The target is the Toprim domain of recombination protein RecR from Pelodictyon phaeoclathratiforme: SVICVVESPVDMLAFEKTGHYKGLYHVLHGVISPLDGIGPDDIKVRELLLRFTMPQSPAVREVVLALNPTIEGETTALYLSKLLKPLGIHVTKIARGIP

The starting binder is an antibody Fv: VH: QVQLVQSGAEVKKPGASVKVSCKASGYTFDYSLINWMRQAPGQGLEWMGWISVYDRRIKYADKFQGRVTFTLDTSISTAYMELSRLRSDDTAVYYCARADYFFRYFEYWGQGTLVTVSS VL: DVVMTQSPLSLPVTLGQPASISCRSSQSLVSIGGVSKLHWYLQKPGQSPQLLIYKASNRASGVPDRFSGSGSGTDFTLKISRVEAEDVGVYYCMQDKYARTTFGQGTKLEIK

The site is largely helical. The antibody's heavy chain (HC) covers a mostly nonpolar patch including target Pro34, Leu35, Pro40, Thr75, Leu78 and Tyr79, while its light chain (LC) sets lysines against target Asp41 and Asp42. Numbering is sequential along each chain. All structures and binding effects here are computed predictions, not measurements.

## HC F103E

HC Phe103, in CDR-H3, rests on target Pro40 and Tyr79. What does glutamate do there?

Predicted affinity is essentially unchanged, and the parent sequence stays. Glu103 loses the ring's packing and sits near the like charge of target Asp41. New contacts by HC Leu33 and Tyr54 may compensate.

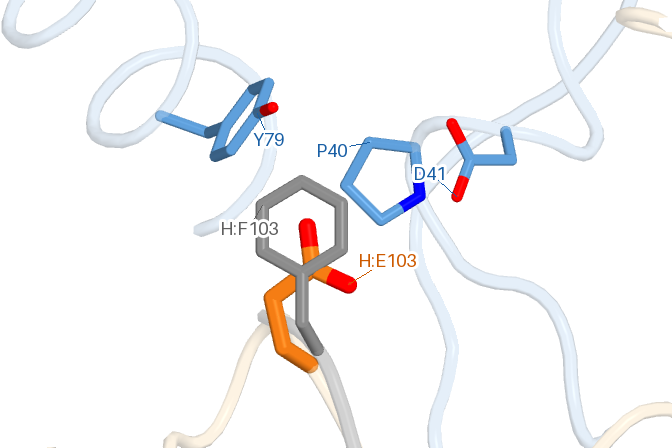
HC F103E with target Pro40, Asp41 and Tyr79, the old side chain in gray, the new in orange and the target in blue. Each close-up shows one of several predicted models, with close polar atoms joined by dashes; only those that persist from model to model count as bonds in the text.

## HC F102Y

HC Phe102 touches target Ile32, Pro40, Thr75, Leu78, Tyr79 and Lys82. Does adding a hydroxyl matter?

Predicted affinity increases, and this mutant becomes the parent sequence. Tyr102 gives up Leu78 and Lys82 but hydrogen-bonds to the Thr75 backbone, which probably anchors the ring.

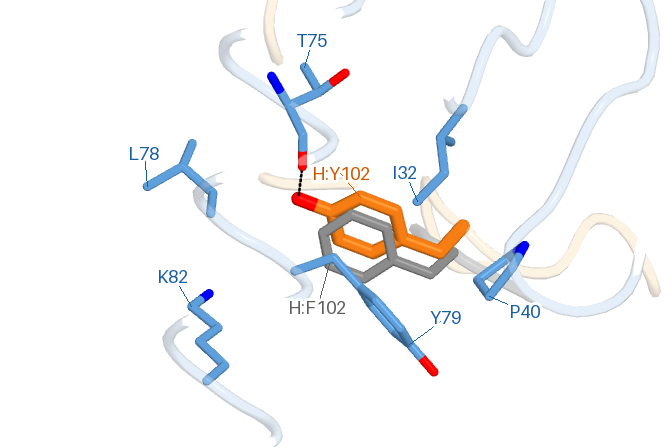
HC F102Y with target Ile32, Pro40, Thr75 and Tyr79.

## HC Y31W/Y101F

HC Tyr31 lies against target Leu78, and HC Tyr101 against Pro34 and Thr75. How do other aromatics compare?

The mutant is far inferior by the score and cannot be placed reliably on the target. Either tryptophan's bulk or a lost hydroxyl could be responsible.

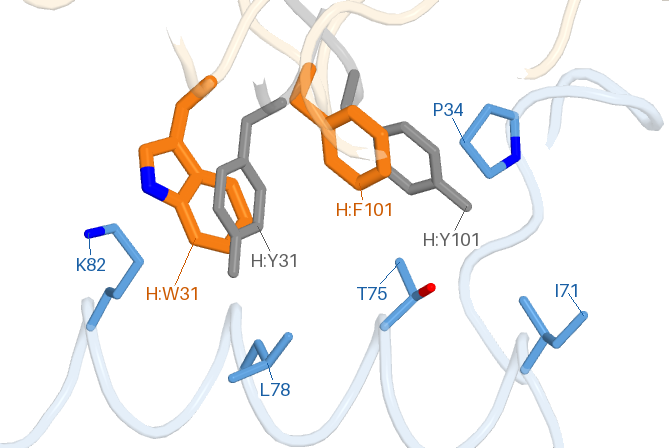
HC Y31W/Y101F with target Pro34, Thr75 and Leu78.

## HC R104T

HC Arg104 only grazes target Pro34 and Gly37. What follows from substituting threonine?

Predicted affinity increases, so R104T is kept. Thr104 makes no lasting target contact, leaving the gain unexplained by new interactions. Shedding a long, flexible, little-used side chain may help the loop settle.

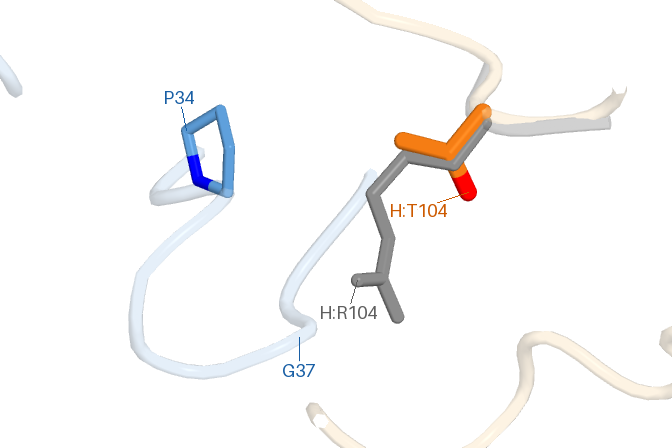
HC R104T with target Pro34 and Gly37.

## HC Y102H/F103T

HC Tyr102 and Phe103 both cover target Pro40 and Tyr79, and Tyr102 also bonds to Thr75. What if both become smaller and more polar?

Predicted affinity decreases sharply, and no dependable bound structure emerges. Lost nonpolar packing is a plausible cause, though the two effects cannot be separated.

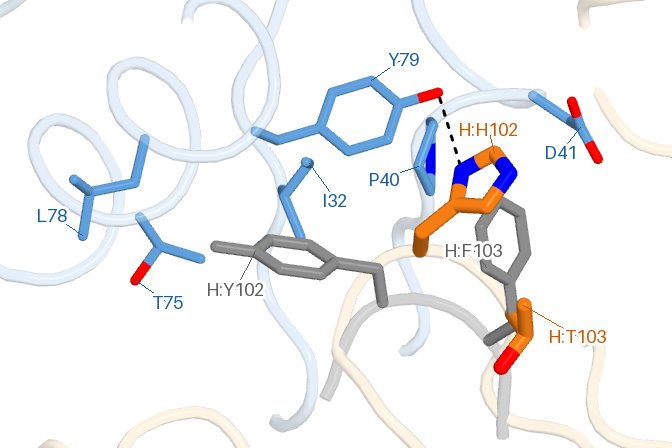
HC Y102H/F103T with target Ile32, Pro40, Thr75 and Tyr79.

## HC R57N

In the parent sequence, HC Arg57 of CDR-H2 touches target Ile71 and forms a salt bridge with Glu72. How does asparagine fare?

It is inferior by the score. Short, neutral Asn57 meets target Leu35 instead, which apparently does not repay the lost charge pair and packing.

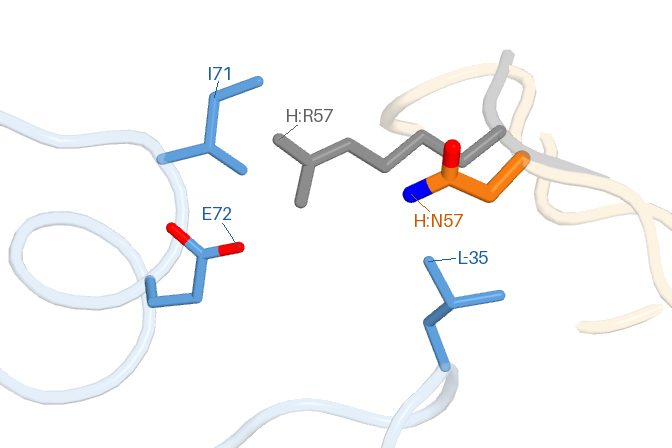
HC R57N with target Leu35, Ile71 and Glu72.

## HC L33F

HC Leu33, in CDR-H1, sits against target Pro34. What does a ring do here?

A large decrease in predicted affinity follows. The binding geometry becomes uncertain, perhaps because phenylalanine is too bulky for the space beside the proline.

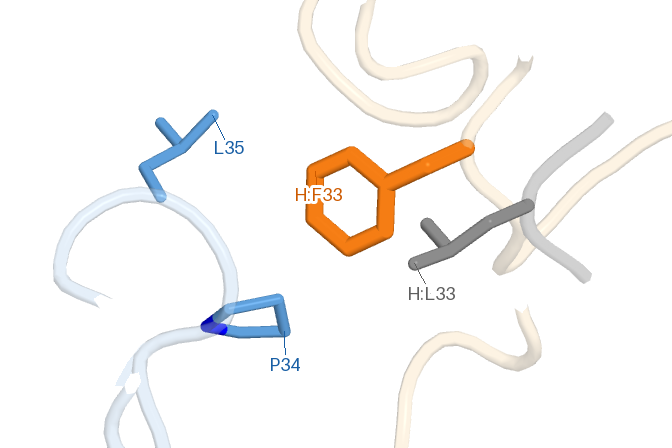
HC L33F with target Pro34 and Leu35.

## HC Y101Q

HC Tyr101 spans target Pro34 and Thr75. What happens with glutamine?

Predicted affinity decreases greatly. Gln101 has no persistent hold on the target, and HC Tyr54, Asp55 and Tyr102 also lose contacts, suggesting that the ring supports the surrounding interface.

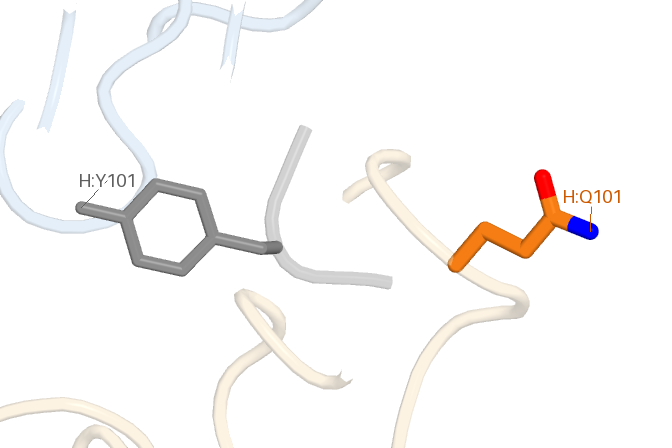
HC Y101Q, with the old binder overlaid on the new pose and no target residue near enough to draw.

## LC G33N

LC Gly33, in CDR-L1, shares a backbone-to-backbone hydrogen bond with target Asp41. What does a side chain change?

The mutant is superior by the score and becomes the parent sequence. Asn33 hydrogen-bonds to Asp41 and rests against it and target Arg46. Nearby, LC Ser31 shifts its hydrogen bond to target Asp42, and LC Ile32 gains contact with target Ile43 and Lys44. This broader fit probably explains the gain.

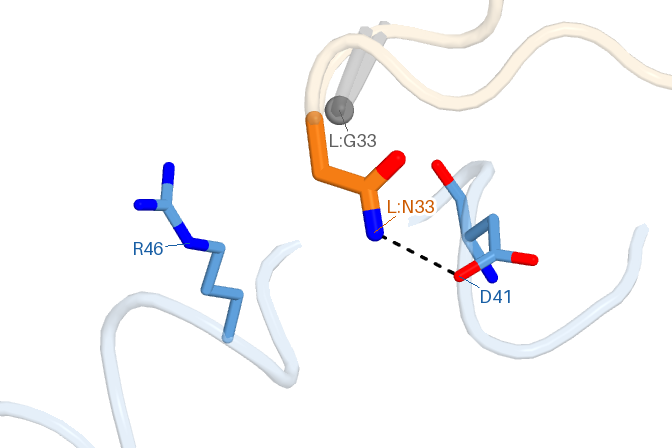
LC G33N with target Asp41 and Arg46.

## HC Y54E

HC Tyr54 now lies on target Ile71 and Thr75 and hydrogen-bonds to Glu74. How does glutamate compare?

By the score it is far inferior. Glu54 keeps no stable contact, and HC Tyr102 loses its bond to Thr75. A carboxylate is likely both a poor substitute for the ring and repelled by Glu74.

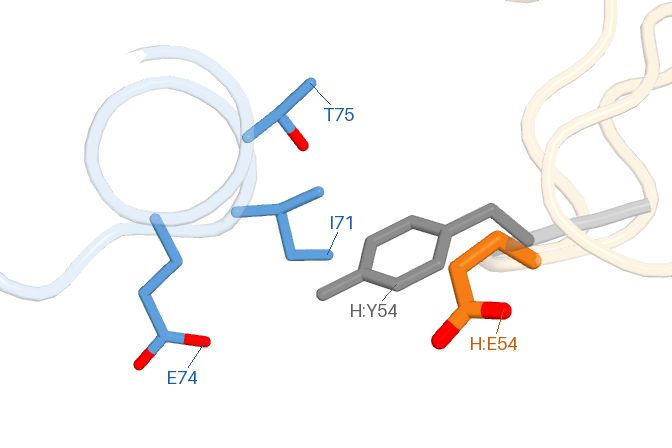
HC Y54E with target Ile71, Glu74 and Thr75.

## HC F103M

HC Phe103 still covers target Pro40 and Tyr79. What if a flexible nonpolar chain replaces it?

Predicted affinity decreases steeply. Met103 merely brushes Tyr79, suggesting that this parent sequence relies on the flat ring. F103E was neutral in the starting design, so that reliance seems to depend on the rest of the interface.

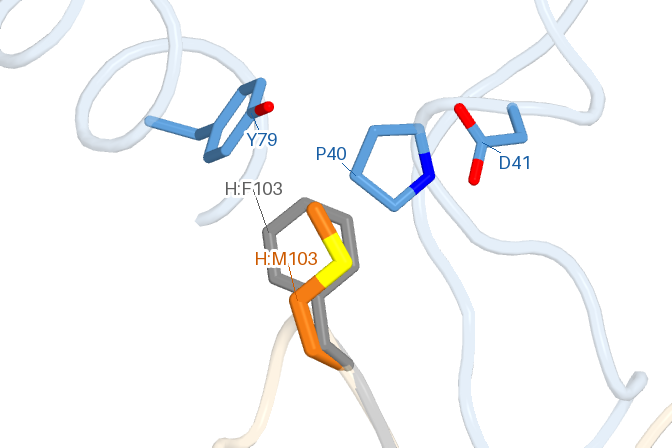
HC F103M with target Pro40, Asp41 and Tyr79.

## HC F103S

What about serine in place of the same ring over target Pro40 and Tyr79?

This mutant is also far inferior by the score, with no trustworthy placement. Serine presumably cannot supply the packing this parent sequence uses.

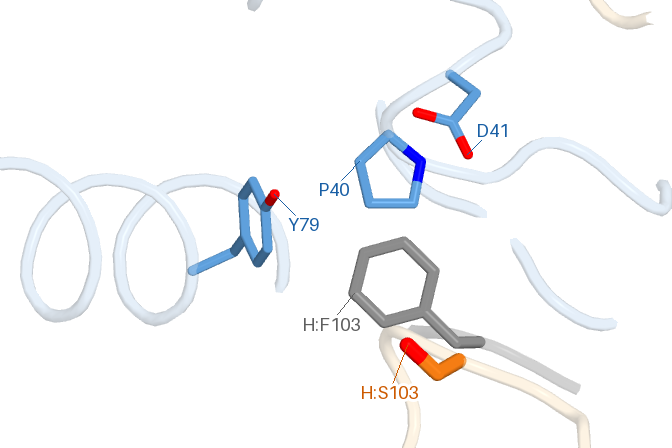
HC F103S with target Pro40, Asp41 and Tyr79.

## HC Y102F

HC Tyr102 sits among target Ile32, Pro40, Thr75 and Tyr79, bonded to the Thr75 backbone. What does removing its hydroxyl do now?

Predicted affinity decreases. Phe102 keeps the packing and adds target Leu78, but the hydrogen bond disappears, as does the one from HC Tyr54 to target Glu74. This supports an anchoring role for the hydroxyl.

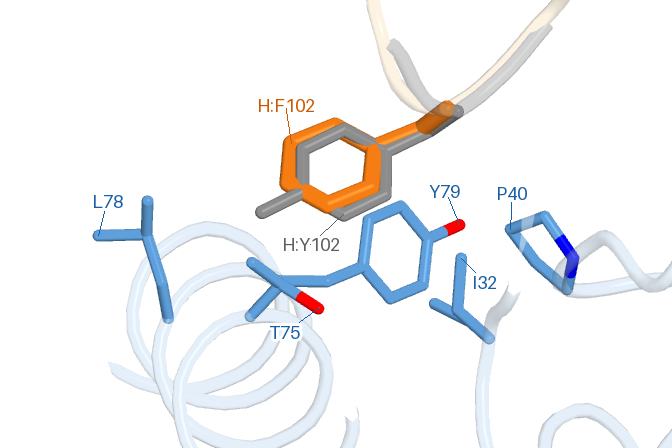
HC Y102F with target Ile32, Pro40, Thr75, Leu78 and Tyr79.

## HC L33F/LC I32L

HC Leu33 touches target Pro34, while LC Ile32 touches target Asp42, Ile43 and Lys44. How do these substitutions behave together?

The pair is far inferior by the score, and its contacts cannot be modelled reliably. L33F alone caused a large drop and may suffice here, so the effect of I32L is unknown.

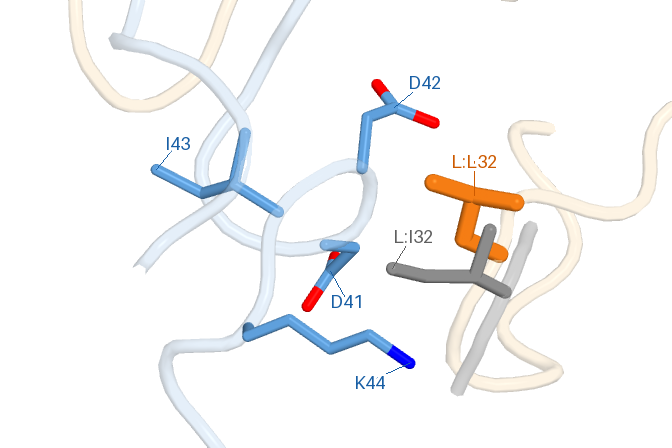
LC I32L with target Asp41, Asp42, Ile43 and Lys44.

## HC L33V/F103L

HC Leu33 meets target Pro34, and HC Phe103 meets Pro40 and Tyr79. What if both shrink but stay nonpolar?

Predicted affinity decreases sharply, leaving the bound arrangement unresolved. Shape may matter beyond hydrophobicity, but neither substitution can be singled out.

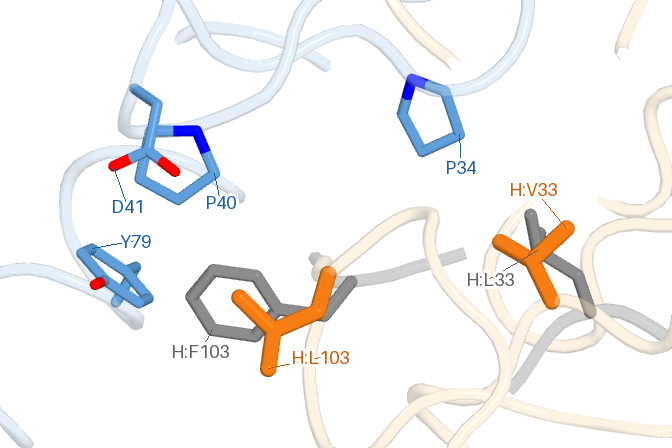
HC L33V/F103L with target Pro34, Pro40 and Tyr79.

## HC F29D/Y31L

HC Phe29 has no regular target partner, and HC Tyr31 leans on target Leu78. What comes of replacing both rings?

Predicted affinity increases, and both substitutions join the parent sequence. Asp29 just reaches target Lys82, and Leu31 just reaches Thr75. The benefit may be indirect: HC Tyr54 trades target Ile71 for Leu78, HC Lys59 gains packing against target Leu35, and LC Lys97 forms a salt bridge with target Asp42. Neither substitution can be credited alone.

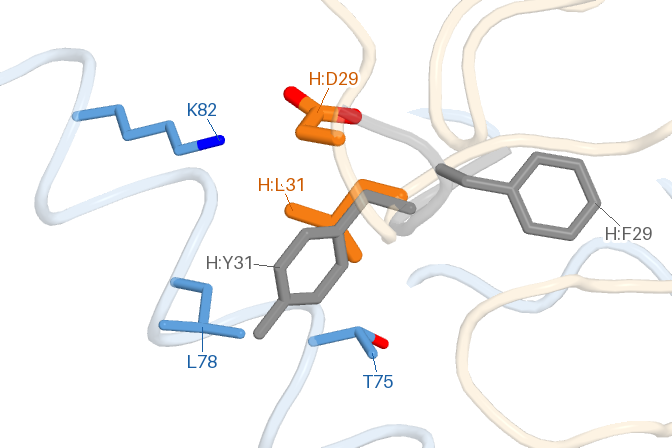
HC F29D/Y31L with target Thr75, Leu78 and Lys82.

## HC S52D/F103E

HC Ser52 makes no consistent contact, whereas HC Phe103 lies on target Pro40 and Tyr79. What do two acids do?

The mutant is far inferior by the score. Asp52 finds no partner, Glu103 approaches target Asp41, and LC Lys37 loses its salt bridge to target Asp42. Repulsion and lost packing may both contribute. Because F103E alone was tested in a different parent sequence, the loss cannot be pinned on S52D.

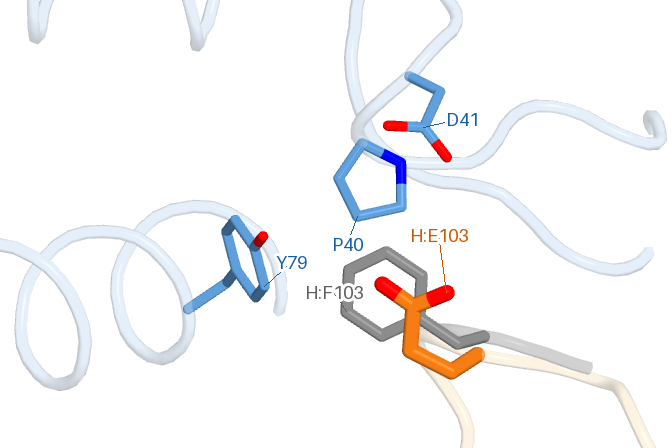
HC F103E with target Pro40, Asp41 and Tyr79.

## What the predictions favor

The best design carries HC F29D/Y31L/F102Y/R104T and LC G33N, and is far superior to the start by the score: VH: QVQLVQSGAEVKKPGASVKVSCKASGYTDDLSLINWMRQAPGQGLEWMGWISVYDRRIKYADKFQGRVTFTLDTSISTAYMELSRLRSDDTAVYYCARADYYFTYFEYWGQGTLVTVSS VL: DVVMTQSPLSLPVTLGQPASISCRSSQSLVSINGVSKLHWYLQKPGQSPQLLIYKASNRASGVPDRFSGSGSGTDFTLKISRVEAEDVGVYYCMQDKYARTTFGQGTKLEIK

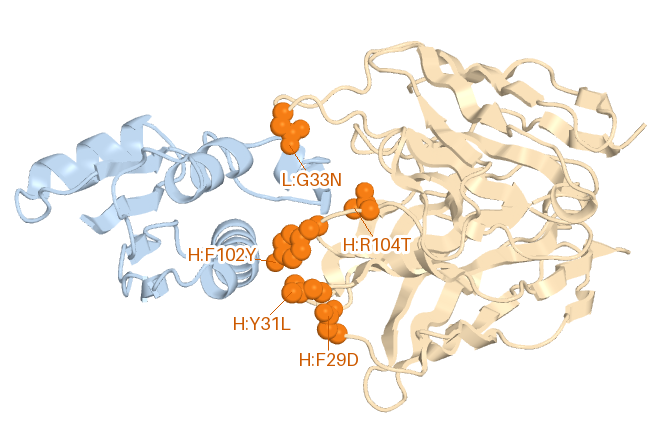
The final complex, with the target pale blue, the binder pale orange and side chains that differ from the start as orange spheres.

The predictions favor an aromatic CDR-H3: HC Tyr101 over target Pro34 and Thr75, HC Tyr102 with its hydroxyl on the Thr75 backbone, and, in the later parent sequences, HC Phe103 over target Pro40 and Tyr79. Around this core they favor medium-sized HC Leu33 beside Pro34, HC Tyr54 bonded to target Glu74, and positive HC Arg57 paired with target Glu72. At the margins, they prefer HC Thr104 and the HC Asp29 and Leu31 pair to the larger originals.

Target Asp41 and Asp42 are met by hydrogen bonds from LC Ser31 and Asn33 and by positive charge from LC Lys37, Lys55 and Lys97, although only position 33 among these was varied. The predictions argue against acids next to the target's acids, a bulky ring at HC 33, and smaller or more flexible replacements for the CDR-H3 rings.